Nanobody variants against a holo-[acyl-carrier-protein] synthase

The binder covers a mostly helical surface of holo-[acyl-carrier-protein] synthase from Eggerthellaceae, together with a short stretch of strand and a loop. The surface mixes hydrophobic side chains with charged and polar ones.

Target sequence: MIIGIGTDILEHEQLAALDGKWDDAFFRRTFTPAEHAEALASTNPLHYFAGRFCVKESVIKAFNGWAETAQMKDIETLSDPTGEPRVYMRGALEGVLPDDTHVHVSISHDKHFSVAFVVGERP

Starting nanobody: EVQLVESGGGLVQPGGSLRLSCAASGRTFGIRYLGWFRQAPGKGRELVASIFRSVADTYYPDSVEGRFTISRDNAKRMVYLQMNSLRAEDTAVYYCAASAGVYFGKLPDYWGQGTQVTVSS

All structures and binding outcomes here are computed, with no affinity measurements behind them. Residues are numbered sequentially along each chain, not by an antibody scheme. Each variant is built on and compared with the template, the best design so far. Substitutions are always in the binder.

Variant 1. R32S/Y103L replaces the CDR1 arginine that forms salt bridges with target D8 and E57 and hydrogen-bonds to the I9 backbone, along with a CDR3 tyrosine resting on target L18 and F26. Predicted affinity falls, and the binder cannot be placed reliably. Losing a positive charge beside the acids is a plausible cause, though the tyrosine changes too.

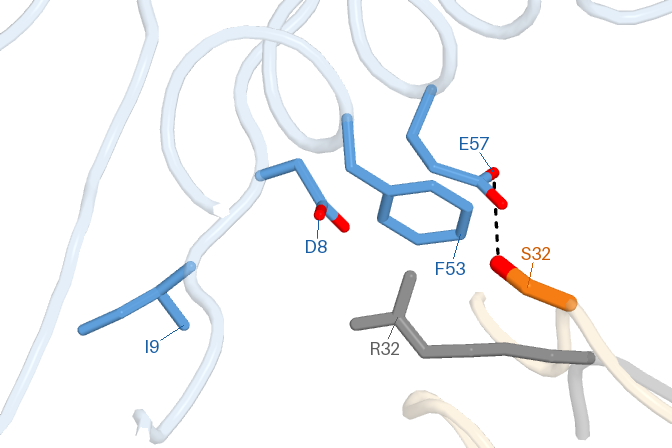
R32S with target D8, I9, F53 and E57; in all close-ups the old side chain is gray, the new one orange and target residues blue. Only one of the repeated predictions is pictured each time, with dashes for its possible hydrogen bonds; a bond that most other predictions lack is treated as absent in the text.

Variant 2. In D57T/G101S, the outgoing CDR2 aspartate lies against target Q71 and M72 and hydrogen-bonds to the M72 backbone, while the CDR3 glycine only grazes target Q14. Computed binding goes up sharply, and this becomes the template. T57 keeps the backbone bond, adds hydrogen bonds with Q71 and leans on target R29, while S101 hydrogen-bonds to Q14. Either small hydroxyl side chain could be responsible.

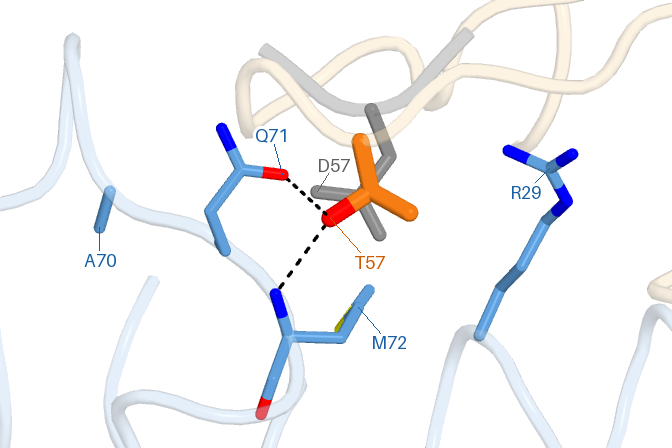
D57T with target R29, A70, Q71 and M72.

Variant 3. S101I exchanges the serine bonded to target Q14 for a branched hydrocarbon. The calculation disfavors it. Isoleucine touches Q14 but has no hydroxyl to offer it, and neighboring binder V102 loses target L15. Binder R32 also gives up its bond to I9 and sits near the like-charged target K61. New hydrogen bonds elsewhere apparently do not make up for this.

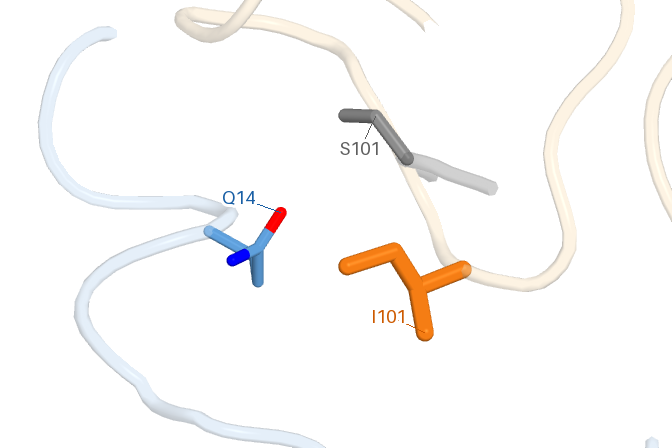
S101I with target Q14.

Variant 4. F52I/Y103S removes a CDR2 ring that contacts target F53 and M72, and the tyrosine, which in this template lies on target A17 and L18. The result is a poorer predicted binder. I52 reaches only M72, and S103 makes no lasting contact. Reduced hydrophobic coverage at either site could explain the drop.

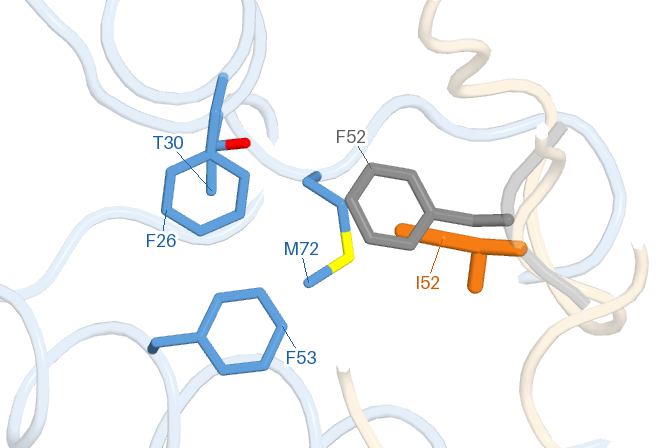
F52I with target F26, T30, F53 and M72.

Variant 5. R32K/Y103I alters the arginine engaging target D8, E57, I9 and F53, and again the tyrosine over A17 and L18. The pair is expected to hurt. K32 keeps only the D8 salt bridge and lies near target K61, while I103 meets target Q14 and L15. Lysine may be unable to span the partners that arginine's broad guanidinium group reaches, but its effect is not isolated.

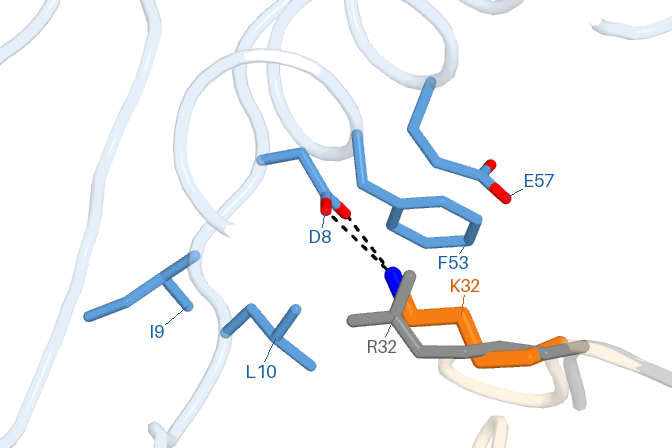
R32K with target D8, I9, L10, F53 and E57.

Variant 6. V55A/Y103V shrinks a CDR2 valine touching target I60, A70 and M72, as well as the tyrosine on A17 and L18. Predicted affinity rises, and both substitutions carry forward. A55 retains just M72, and V103 settles against target L15 and L18. Smaller side chains may let the loops seat more comfortably, although the contacts do not show which change matters.

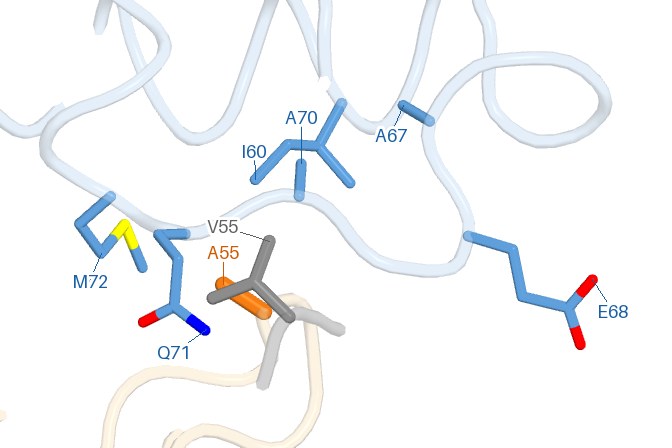
V55A with target I60, A67, E68, A70, Q71 and M72.

Variant 7. T58Y puts a large ring in place of a CDR2 threonine that only brushes target R29. Computed binding goes down. Y58 bonds to R29 through its backbone, with no evident contribution from the ring, and binder T57 loses a hydrogen bond to target Q71. The added bulk may unsettle its neighbor.

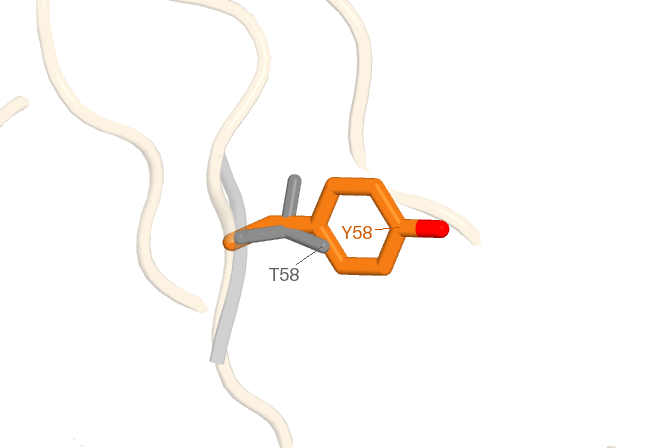
T58Y, with no target residue near enough to be drawn.

Variant 8. S101I is tried on the current template, where the serine makes only glancing contact with target Q14. It is strongly disfavored by the calculation. Isoleucine again lies against Q14, and binder V102 again loses target L15. Since the serine has no firm hydrogen bond to lose here, displacement of the adjacent residue is the likelier explanation.

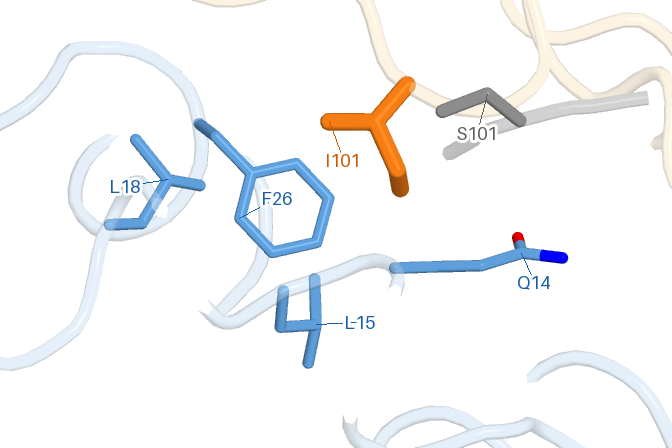
S101I with target Q14, L15, L18 and F26.

Variant 9. F52S, on its own, removes the ring now nestled among target F26, F53 and M72. Predicted affinity falls steeply, and no dependable binding pose emerges. A small polar side chain presumably leaves this hydrophobic hollow unfilled.

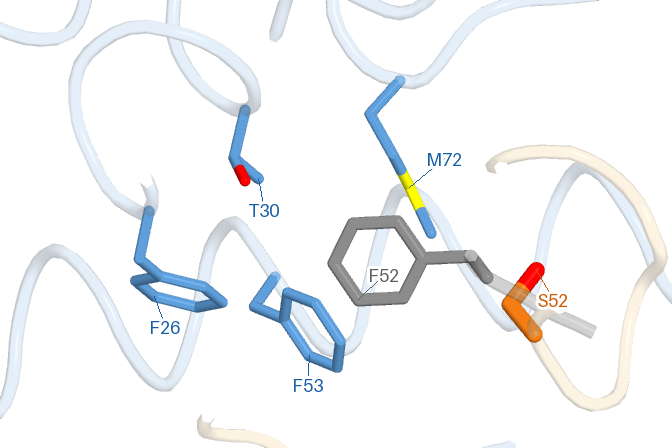
F52S with target F26, T30, F53 and M72.

Variant 10. R32D/K106S reverses the charge of the arginine held by target D8, E57 and the I9 backbone, and replaces a CDR3 lysine with no stable target contact. This is a much poorer predicted binder, and its placement is uncertain. Aspartate would face the acids with a like charge, making repulsion the probable cause, though K106S is not tested alone.

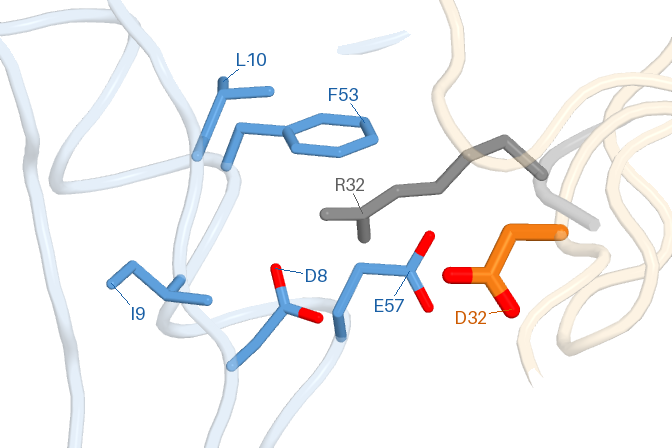
R32D with target D8, I9, L10, F53 and E57.

Variant 11. V102P changes the CDR3 valine that sits among target L10, L15, F26 and F53 and bonds to Q14 through its backbone. The substitution is expected to help and joins the template. Proline keeps those hydrophobic partners but drops the hydrogen bond. Binder R32 gains contact with target F53, binder A56 with target T69, and framework R72 with the target A67 backbone. The ring may stiffen CDR3 in a shape that suits the site.

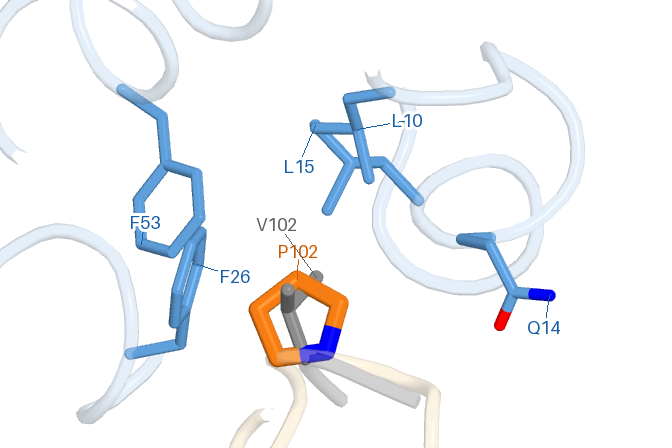
V102P with target L10, Q14, L15, F26 and F53.

Variant 12. F29S replaces a CDR1 phenylalanine that has no persistent contact with the target. The calculation disfavors the change. Serine makes no contact either, but binder R72 loses its bond to target A67 and its salt bridge with target E68, while binder S54 picks up target I60. The phenylalanine may support the binder's own structure near R72.

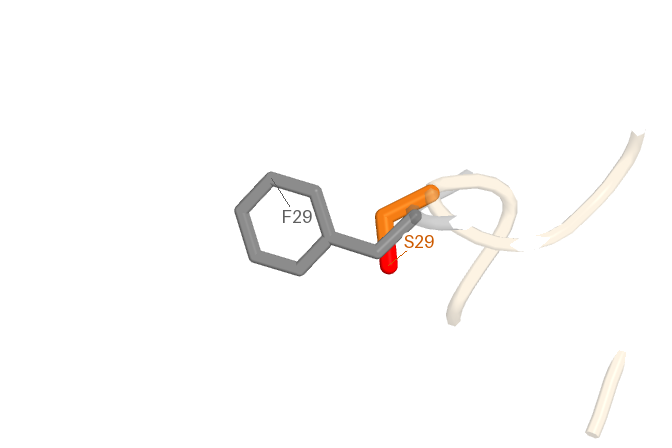
F29S, with no target residue within drawing range.

Variant 13. S54H/S101D replaces a CDR2 serine hydrogen-bonded to target E57 and the serine skimming target Q14. Computed binding goes down heavily, leaving no trustworthy model of the complex. Histidine may be too large beside E57, or aspartate may suit position 101 poorly; the two cannot be separated.

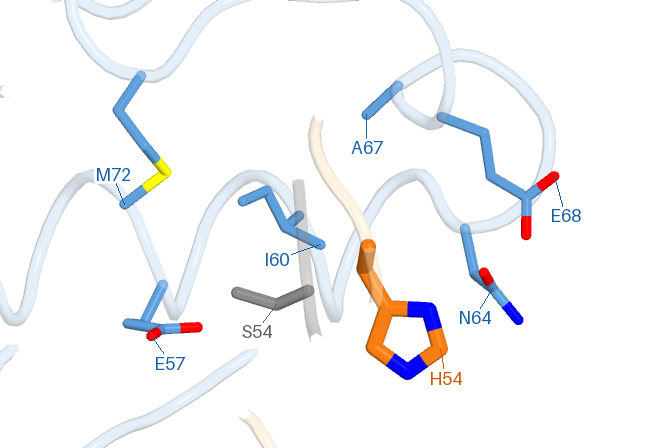
S54H with target E57, I60, N64, A67, E68 and M72.

Variant 14. A56R/A100K adds positive charge in CDR2, where alanine touches target T69 and pairs backbone to backbone with A70, and in CDR3, where alanine scarcely reaches target Q14. Predicted affinity is essentially unchanged, so the template stays. R56 keeps the old contacts and bonds to the target E68 backbone, while K100 remains peripheral. Binder R72 loses A67 and E68, so gains and losses may cancel.

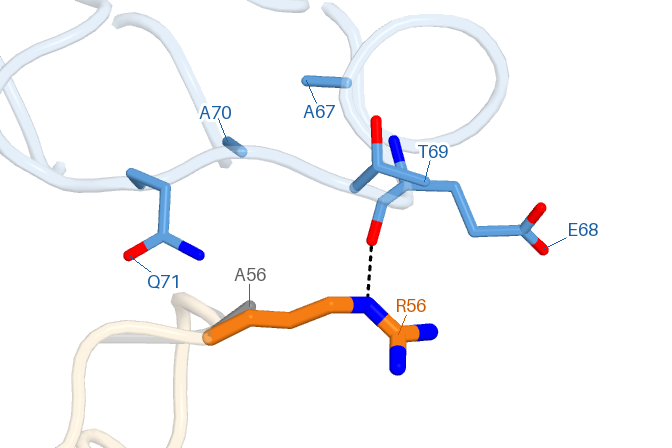
A56R with target A67, E68, T69, A70 and Q71.

Variant 15. F52V/V103H changes the ring among target F26, F53 and M72 and the valine on target L15 and L18. The pair is expected to hurt badly. H103 keeps both leucines, adds F26 and bonds to the target Q14 backbone, but V52 holds only M72. In line with F52S, the lost ring is the likelier cause.

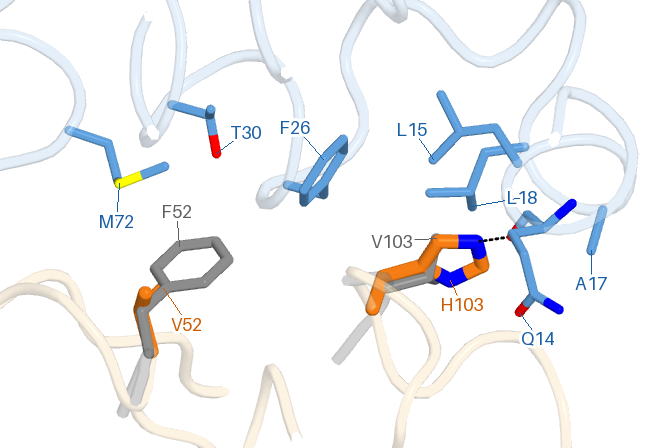
F52V/V103H with target Q14, L15, A17, L18, F26, T30 and M72.

The best design overall is variant 11, carrying V55A/D57T/G101S/V102P/Y103V. It is a much better predicted binder than the starting nanobody, and its interface is modelled with confidence.

Final sequence: EVQLVESGGGLVQPGGSLRLSCAASGRTFGIRYLGWFRQAPGKGRELVASIFRSAATTYYPDSVEGRFTISRDNAKRMVYLQMNSLRAEDTAVYYCAASASPVFGKLPDYWGQGTQVTVSS

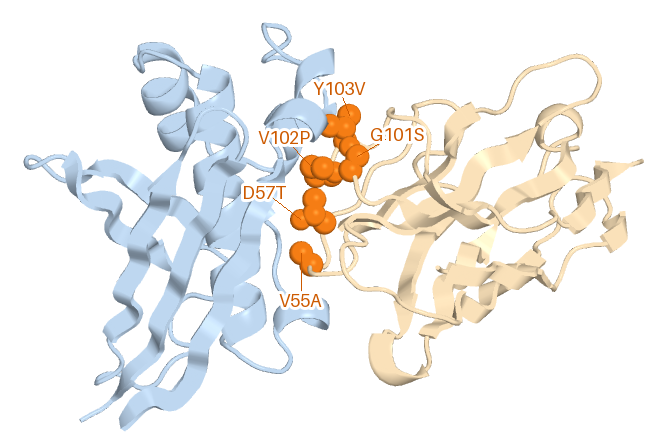
The final complex, with the target pale blue, the binder pale orange and side chains that differ from the start as orange spheres.

The predictions favor a binder that covers the target's hydrophobic patch with an aromatic ring at position 52, against F26, F53 and M72, and proline at 102, against L10, L15, F26 and F53. They also favor arginine at 32 for target D8 and E57, although every replacement there came with a second substitution.

Around these anchors, the preferred design uses small side chains: serine at 54 for target E57, alanine at 55 for M72, threonine at 57 for the Q71–M72 segment, and valine at 103 for L15 and L18. The calculations argue against shrinking binder F52, placing isoleucine at 101 or tyrosine at 58, and probably against an acid at 32. They also favor keeping binder F29, even though it makes no lasting contact with the target.